# Nanobody mutants against a Serendipita BTB domain-containing protein

The target is a BTB domain-containing protein from Serendipita.

Target sequence: MSVDEYTIIADQDRFVITKDQLLSDPGNYFATYFLGDFEEAKSGAKELILHKEPLIIRLIQAHLRGYDVIPIPDSIVPSYMTKDGATQNLLKDAQYFGLTMLEDKIIAHLESQEVDPLPKATRSYKLAVSWE

Starting nanobody, numbered sequentially along the chain: QVQLQESGGGLVQAGGSLRLSCAASGRYSSINAMGWFRQAPGKEREFVATVDRIFGRTVYADFVKGRFTLSRDNAKNMVYLQMNSLKPEDTAVYYCGAFRGFVPRGGPEDVDYWGQGTQVTVSS

Predicted structure:
Amino acid sequence: MSVDEYTIIADQDRFVITKDQLLSDPGNYFATYFLGDFEEAKSGAKELILHKEPLIIRLIQAHLRGYDVIPIPDSIVPSYMTKDGATQNLLKDAQYFGLTMLEDKIIAHLESQEVDPLPKATRSYKLAVSWE
Amino acid sequence: QVQLQESGGGLVQAGGSLRLSCAASGRYSSINAMGWFRQAPGKEREFVATVDRIFGRTVYADFVKGRFTLSRDNAKNMVYLQMNSLKPEDTAVYYCGAFRGFVPRGGPEDVDYWGQGTQVTVSS
């Protein structure tokens, strides 16, 4: 029995995701790209090259495989980035890629850490609402 | 929160045209698809058309293909529904809907944010 596999390539790193994994967070960009009516899916594309930080793609892959990726472990955060920064970057990319289940998990985590929680609309990563 | 404001509804004779507009505003996350639904009296809200943010794909319900055209202006966070050759059966409240995800063909239950709606009435 063959397994349908798809690869995201960020820099030199390859991240394999199965069809079932792509569908685990419904409506996301990768499922739409590989499996939807989009031209690349109709032509049978199996690979997608992205100019995104490999750590972020690794965390997305783990999420689609069913693992809890929040909180992000300190040990995997690059030295040029803080844990808080990595969490905010993952949130921005979860929103950009339409990974709504991951988005909701990150927001719930951030709200659980606040001594005096702020409304989501006041966070810096949400200063603009647009199609852009 | 994302807020959606529709405009452009009104009364028109059969065969006429209307252009609906929807503006998205607020301080919330990216919206990855927007579109239109409609609800006639006594009926369930039904899908009309959607467009996604990145791929630019437009999807139309079978009953509106060829008569309605959905377009977007990402710089203004606007979507427009040009409705031509209107029929009395097009009479409904038209709602703008927005999705955080890219799968815009879902039913009304998949919409993350709704506008207040704009009435379109097509007289015979």

Every complex here is a computed model, and every binding outcome is a prediction rather than a measurement.

## CDR1 and CDR3

The first mutant changes the binder's glycine 26 to serine, at a CDR1 position with no steady target contact. It ranks better than the starting design and becomes the baseline. The pose shifts, but Ser26 also stays clear of the target, so contacts do not explain the gain.

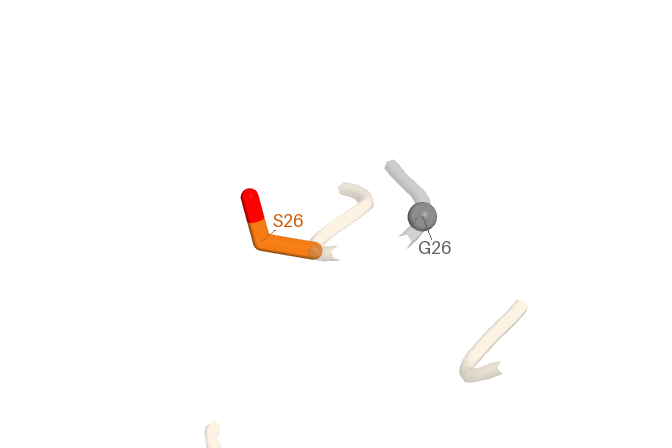
Glycine 26 to serine, with the old binder laid onto the new pose, in the close-up colours of gray for old, orange for new and blue for target residues, none of which is near enough to draw here. Here and below, any dashes link polar atoms that lie close in one sampled model; a bond that most other predictions lack is treated as absent in the text.

Next comes phenylalanine 102 to leucine in CDR3. The ring lies against target Tyr29, Thr32, Phe97 and Gly98, while its backbone hydrogen-bonds to that of target Gly27. The result is a large predicted loss, with no reliable pose. Leucine is hydrophobic too, so the site probably needs the ring's broad, flat shape.

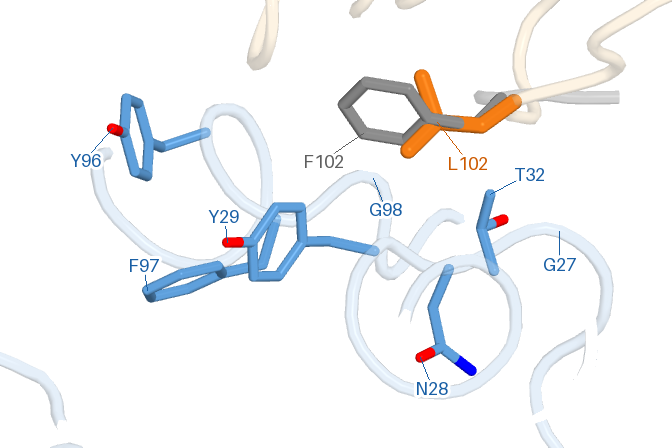
Phenylalanine 102 to leucine, beside target Gly27, Tyr29, Thr32, Phe97 and Gly98.

Another mutant pairs asparagine 32 to leucine with phenylalanine 102 to threonine. The binder's Asn32, in CDR1, hydrogen-bonds to the backbone of target Gln95, and Phe102 retains its contacts around target Tyr29. This ranks far worse and cannot be placed with confidence. Leucine's side chain offers no hydrogen bond and threonine no ring, so either change could be responsible.

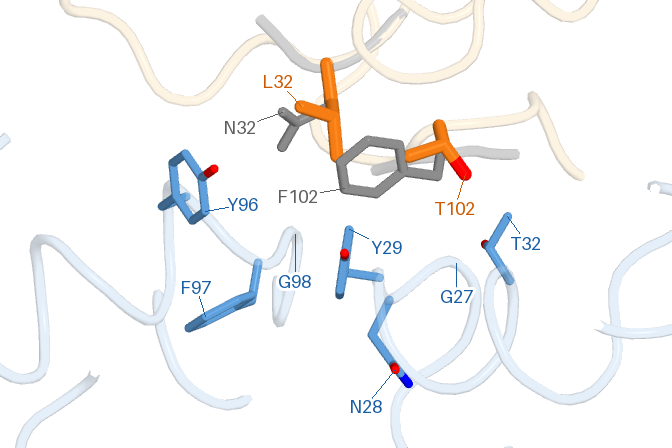
Phenylalanine 102 to threonine and asparagine 32 to leucine, laid onto the baseline pose near target Tyr29, Tyr96 and Phe97.

## CDR2 and the polar contacts

In CDR2, isoleucine 54 to threonine comes with phenylalanine 55 to valine. Ile54 rests on target Tyr29 and Tyr96, and Phe55 on target Tyr29, Thr32, Tyr33 and Phe38. The pair is predicted to bind far more weakly. No convincing pose emerges, plausibly because the smaller side chains leave this aromatic patch poorly covered.

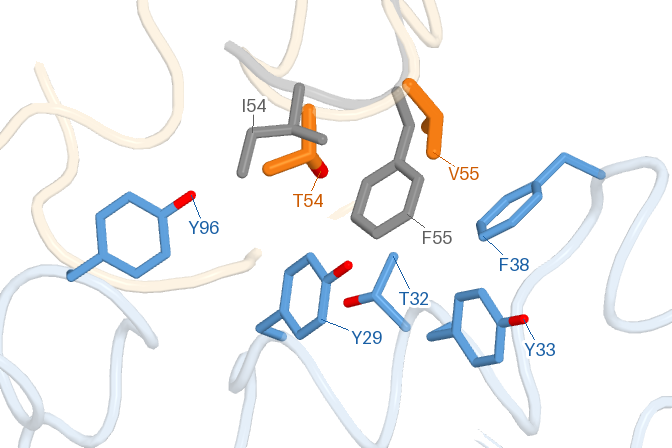
Isoleucine 54 to threonine and phenylalanine 55 to valine, laid onto the baseline pose by target Tyr29, Tyr33 and Phe38.

Arginine 53 to asparagine is combined with arginine 100 to glycine. Arg53 leans on target Tyr96 and hydrogen-bonds to its backbone. The binder's Arg100, in CDR3, touches target Thr100 and forms salt bridges with target Glu103 and Asp104. A large predicted loss follows, and the pose is uncertain. Losing the charge pairing is a plausible cause, though the mutations are not separated.

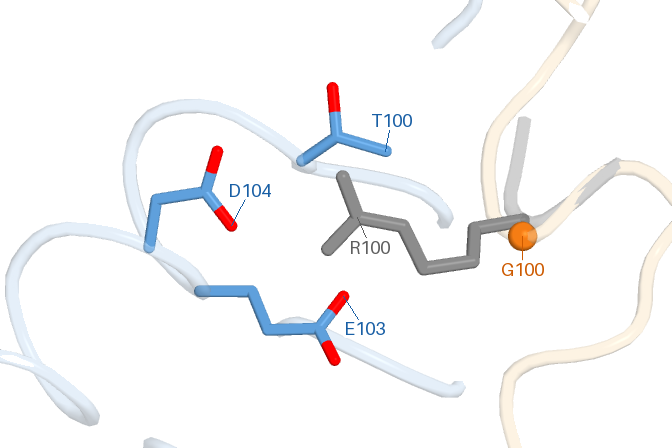
Arginine 100 to glycine, laid onto the baseline pose by target Thr100, Glu103 and Asp104.

Asparagine 32 to aspartate alters only the binder residue that bonds to the backbone of target Gln95. It ranks far worse, without a dependable pose. Aspartate has nearly the same shape but no side-chain hydrogen-bond donor, and its negative charge would probably sit badly against a backbone carbonyl.

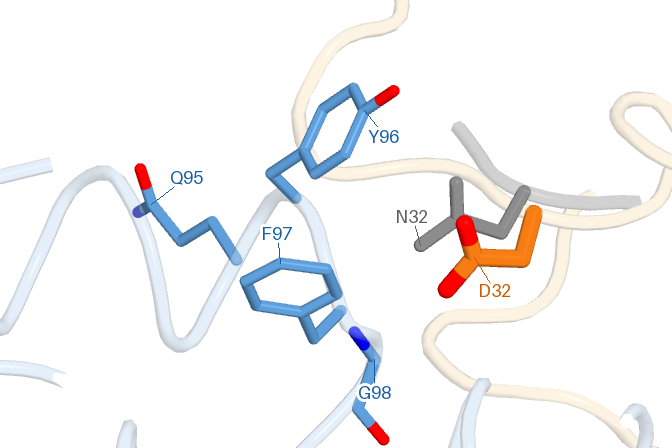
Asparagine 32 to aspartate, laid onto the baseline pose near target Gln95 and Tyr96.

## Around target Phe38, Tyr96 and Gly27

Aspartate 52 to leucine changes a CDR2 residue with no lasting target contact. The mutant is predicted to bind more tightly and is carried forward. Leu52 now meets target Phe38, whose ring likely suits a hydrocarbon neighbour better than a carboxylate.

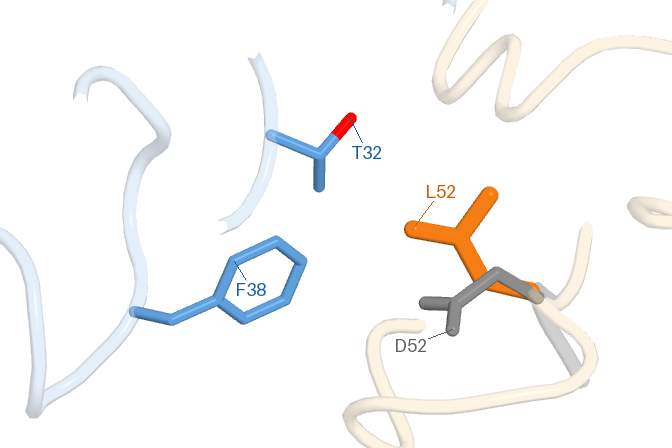
Aspartate 52 to leucine, with target Thr32 and Phe38.

Arginine 53 to tyrosine is tried with glycine 101 to leucine. Arg53 holds target Tyr96, while Gly101 in CDR3 only grazes target Gly27, Gly98 and Thr100. Together they rank far worse. Tyr53 makes no steady contact, Leu101 presses on target Gly27 and Thr100, and the binder's Arg100 stops packing against target Glu103. The leucine may crowd a close approach.

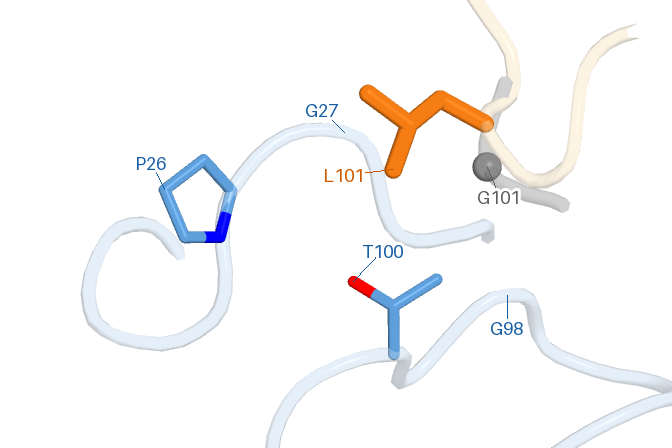
Glycine 101 to leucine, with target Pro26, Gly27, Gly98 and Thr100.

Arginine 53 to tyrosine alone again replaces the residue bonded to target Tyr96. Predicted binding is about unchanged. Tyr53 lets go of the target, but other contacts may compensate: binder Ser30 reaches target Gln95, Ile54 meets target Tyr96, and Arg57 forms a salt bridge with target Glu40. This points to Leu101 as the main problem in the previous mutant. The baseline keeps Arg53.

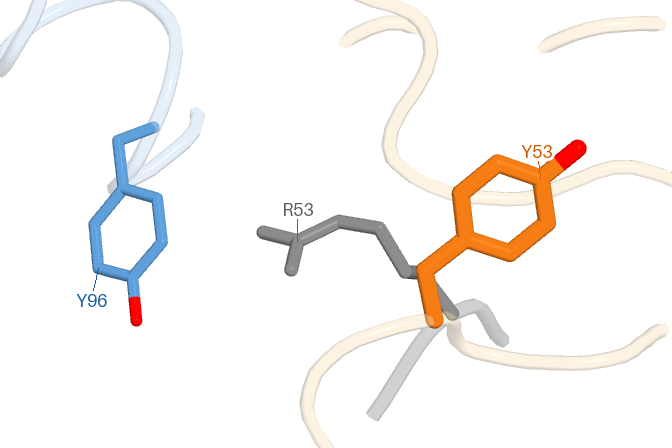
Arginine 53 to tyrosine, with target Tyr96.

Isoleucine 54 to methionine accompanies arginine 57 to lysine, both in CDR2. In this baseline Ile54 touches target Tyr29, while Arg57 lies on target Phe38 and binds target Asp37 through a salt bridge and a hydrogen bond to its backbone. The pair gives a predicted gain and becomes the baseline. Met54 keeps the Tyr29 contact and Lys57 the Phe38 contact, but the Asp37 bonds disappear. The contacts do not account for the gain, and neither mutation can take sole credit.

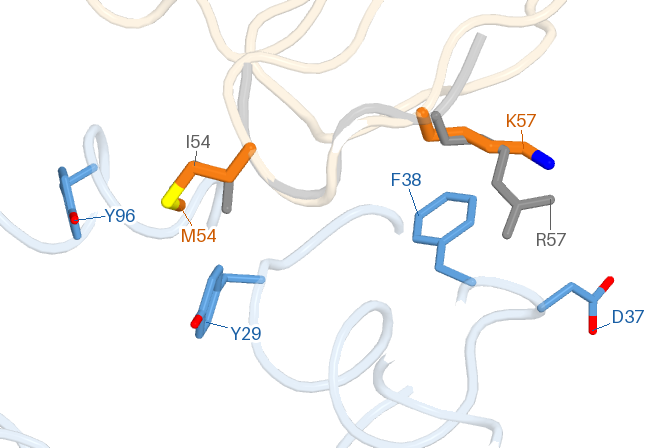
Isoleucine 54 to methionine and arginine 57 to lysine, with target Tyr29, Asp37, Phe38 and Tyr96.

## The aromatic patch and its edges

Methionine 54 to isoleucine is paired with phenylalanine 55 to methionine. Met54 sits on target Tyr29, and Phe55 spans target Tyr29, Thr32, Tyr33, Phe38 and Glu40. The predicted loss is large. Ile54 adds a contact with target Tyr96, but Met55 reaches only Tyr29 and Thr32, suggesting that a flexible chain cannot cover what the ring does.

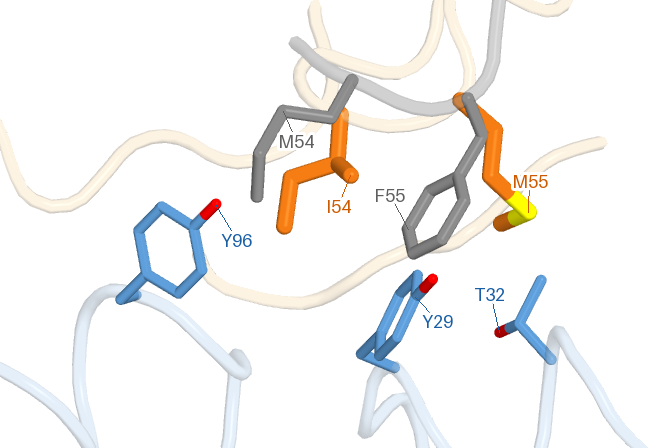
Methionine 54 to isoleucine and phenylalanine 55 to methionine, with the old binder laid onto the new pose by target Tyr29, Thr32 and Tyr96.

In CDR3, phenylalanine 102 to tyrosine comes with proline 104 to glycine. Phe102 bonds to target Gly27 and rests on target Tyr29, Phe97 and Gly98, whereas Pro104 has no steady contact. This mutant ranks far worse. Tyr102 keeps those contacts and adds a hydrogen bond to the backbone of target Tyr96. However, the pose shifts, Arg53 loses its bond to that residue, and Phe55 leaves target Thr32 and Tyr33. Removing the rigid proline may loosen the loop.

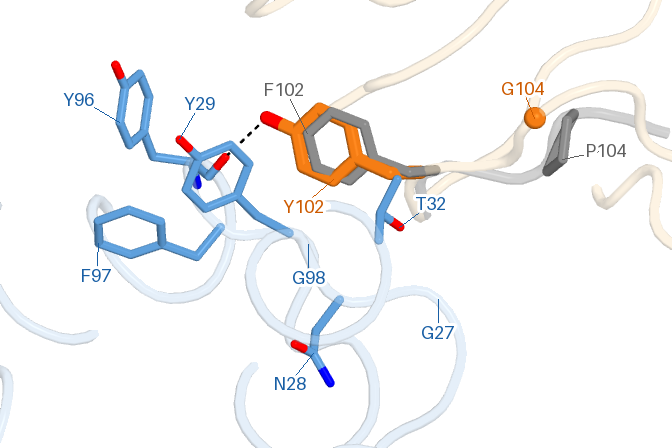
Phenylalanine 102 to tyrosine and proline 104 to glycine, with target Gly27, Tyr29, Tyr96 and Phe97.

Serine 30 to leucine and arginine 53 to histidine replace the binder residues touching target Gln95 and Tyr96, respectively. The mutant is predicted to bind much more weakly and has no trustworthy pose. Since position 53 tolerates tyrosine, a bulky leucine beside the polar Gln95 is suspect, although histidine is not ruled out.

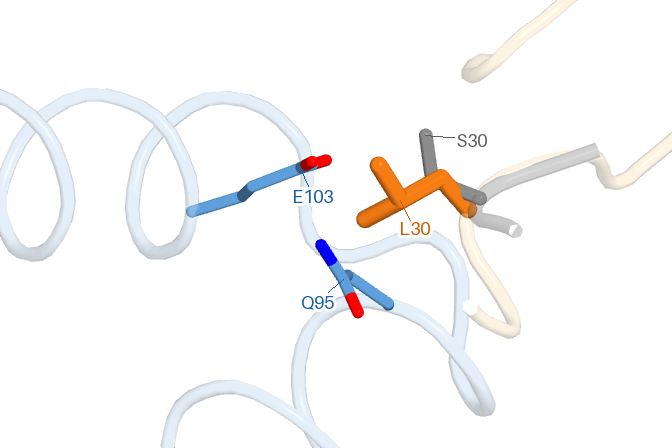
Serine 30 to leucine, laid onto the baseline pose near target Gln95 and Glu103.

Phenylalanine 102 to tyrosine returns, now with alanine 33 to threonine in CDR1. Phe102 occupies its site by target Phe97, and Ala33 has no steady contact. The mutant ranks level with the baseline and is not kept. Thr33 stays off the target, while Tyr102 preserves the ring contacts and again bonds to the backbone of target Tyr96. Tyrosine thus seems acceptable, which casts suspicion on Gly104 in the earlier pairing.

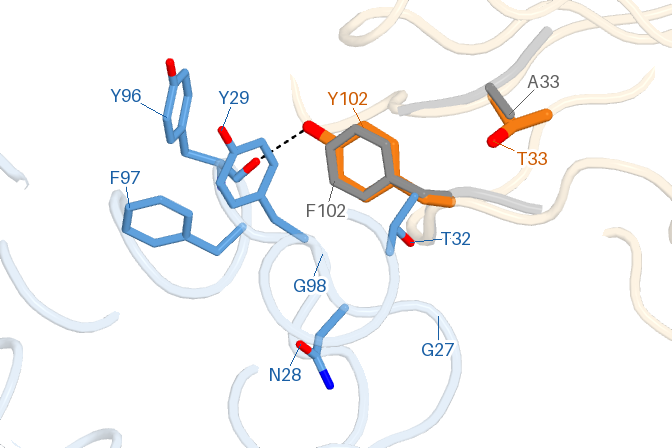
Phenylalanine 102 to tyrosine and alanine 33 to threonine, with target Gly27, Tyr29, Tyr96 and Phe97.

Phenylalanine 55 to methionine, on its own, replaces the ring that stretches from target Tyr29 to Glu40. It ranks worse. Met55 again misses target Tyr33, Phe38 and Glu40, which likely explains the loss. The drop is smaller than with Ile54, hinting that Met54 helps in this setting.

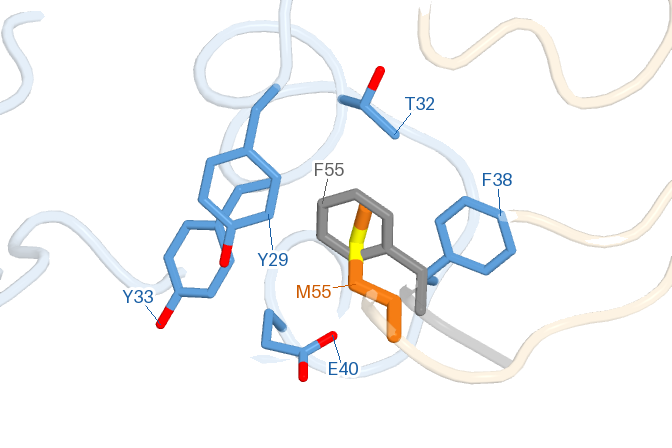
Phenylalanine 55 to methionine, with target Tyr29, Thr32, Tyr33, Phe38 and Glu40.

Serine 30 to asparagine joins glycine 101 to threonine. Ser30 touches target Gln95, and Gly101 skims target Gly27, Gly98 and Thr100. There is no clear predicted change, so the baseline stands. Asn30 stays on Gln95 and Thr101 meets Gly27. New hydrogen bonds, from binder Ser29 to target Gln95 and from Arg53 to target Tyr96, may offset Phe55 slipping off target Tyr29 and Thr32.

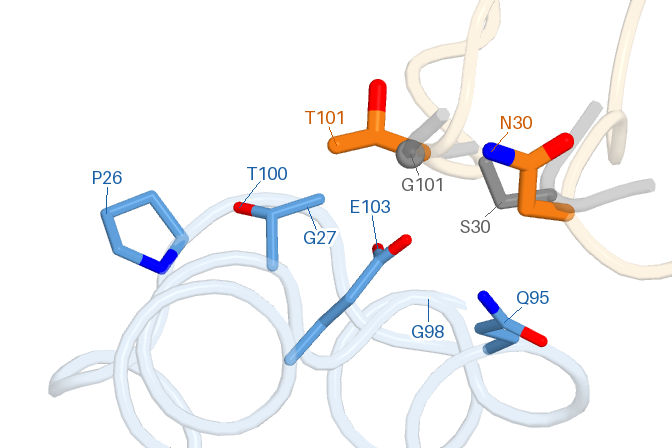
Serine 30 to asparagine and glycine 101 to threonine, with target Gly27, Gln95, Gly98 and Thr100.

Leucine 52 to tryptophan is combined with glycine 101 to serine. Leu52 lies against target Phe38, and Gly101 lightly brushes the target around Gly27. The outcome is a predicted loss. The pose shifts, Ser101 contacts Gly27, and Trp52 finds no steady partner. Tryptophan may be too large for the spot, though serine could contribute.

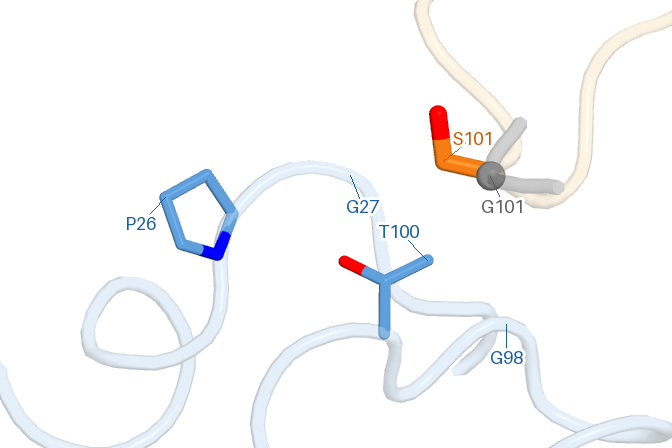
Glycine 101 to serine, with target Pro26, Gly27, Gly98 and Thr100.

Phenylalanine 55 to tyrosine adds a hydroxyl to the ring covering target Tyr29, Thr32, Tyr33, Phe38 and Glu40. This mutant is predicted to bind more weakly. Tyr55 hydrogen-bonds to Tyr29 and still packs against it and Phe38, but loses the rest. The new bond apparently does not repay the lost packing.

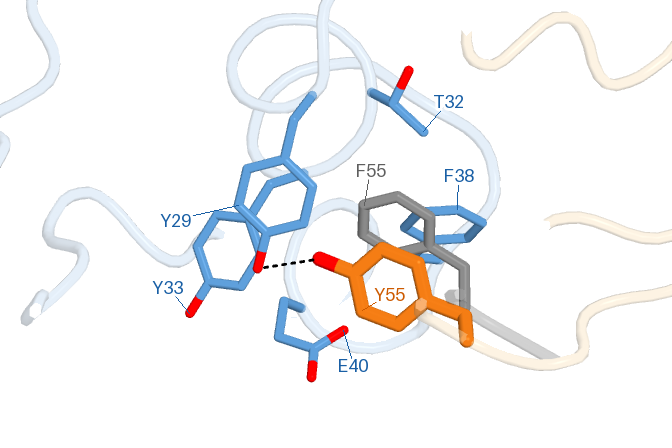
Phenylalanine 55 to tyrosine, with target Tyr29, Thr32, Tyr33, Phe38 and Glu40.

## The whole interface

The best design carries glycine 26 to serine, aspartate 52 to leucine, isoleucine 54 to methionine and arginine 57 to lysine. It ranks far better than the start, and its interface is predicted with moderate confidence.

Final sequence: QVQLQESGGGLVQAGGSLRLSCAASSRYSSINAMGWFRQAPGKEREFVATVLRMFGKTVYADFVKGRFTLSRDNAKNMVYLQMNSLKPEDTAVYYCGAFRGFVPRGGPEDVDYWGQGTQVTVSS

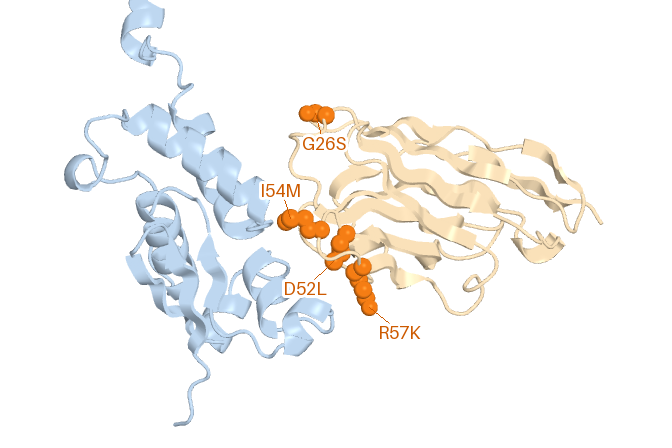
The final complex, with the target pale blue, the binder pale orange and the mutated side chains as orange spheres.

The predictions favor a binder ring on each side of target Tyr29. Position 55 does best with phenylalanine, which reaches target Tyr33 and Phe38. Position 102 takes phenylalanine, or apparently tyrosine, against target Phe97 and Gly98. Leu52 extends the hydrophobic contact at target Phe38, and Met54 with Lys57 is favored as a pair.

Around this core, the models favor the binder's Asn32 bonding to the backbone of target Gln95, and retain its Arg100 opposite target Glu103 and Asp104. Arg53 appears replaceable, at least by tyrosine.

The predictions argue against non-aromatic residues at binder positions 55 and 102, tyrosine at 55 and aspartate at 32. With less certainty, because the evidence comes from paired mutants, they also discourage leucine at 30 or 101, tryptophan at 52 and glycine in place of Arg100 or Pro104.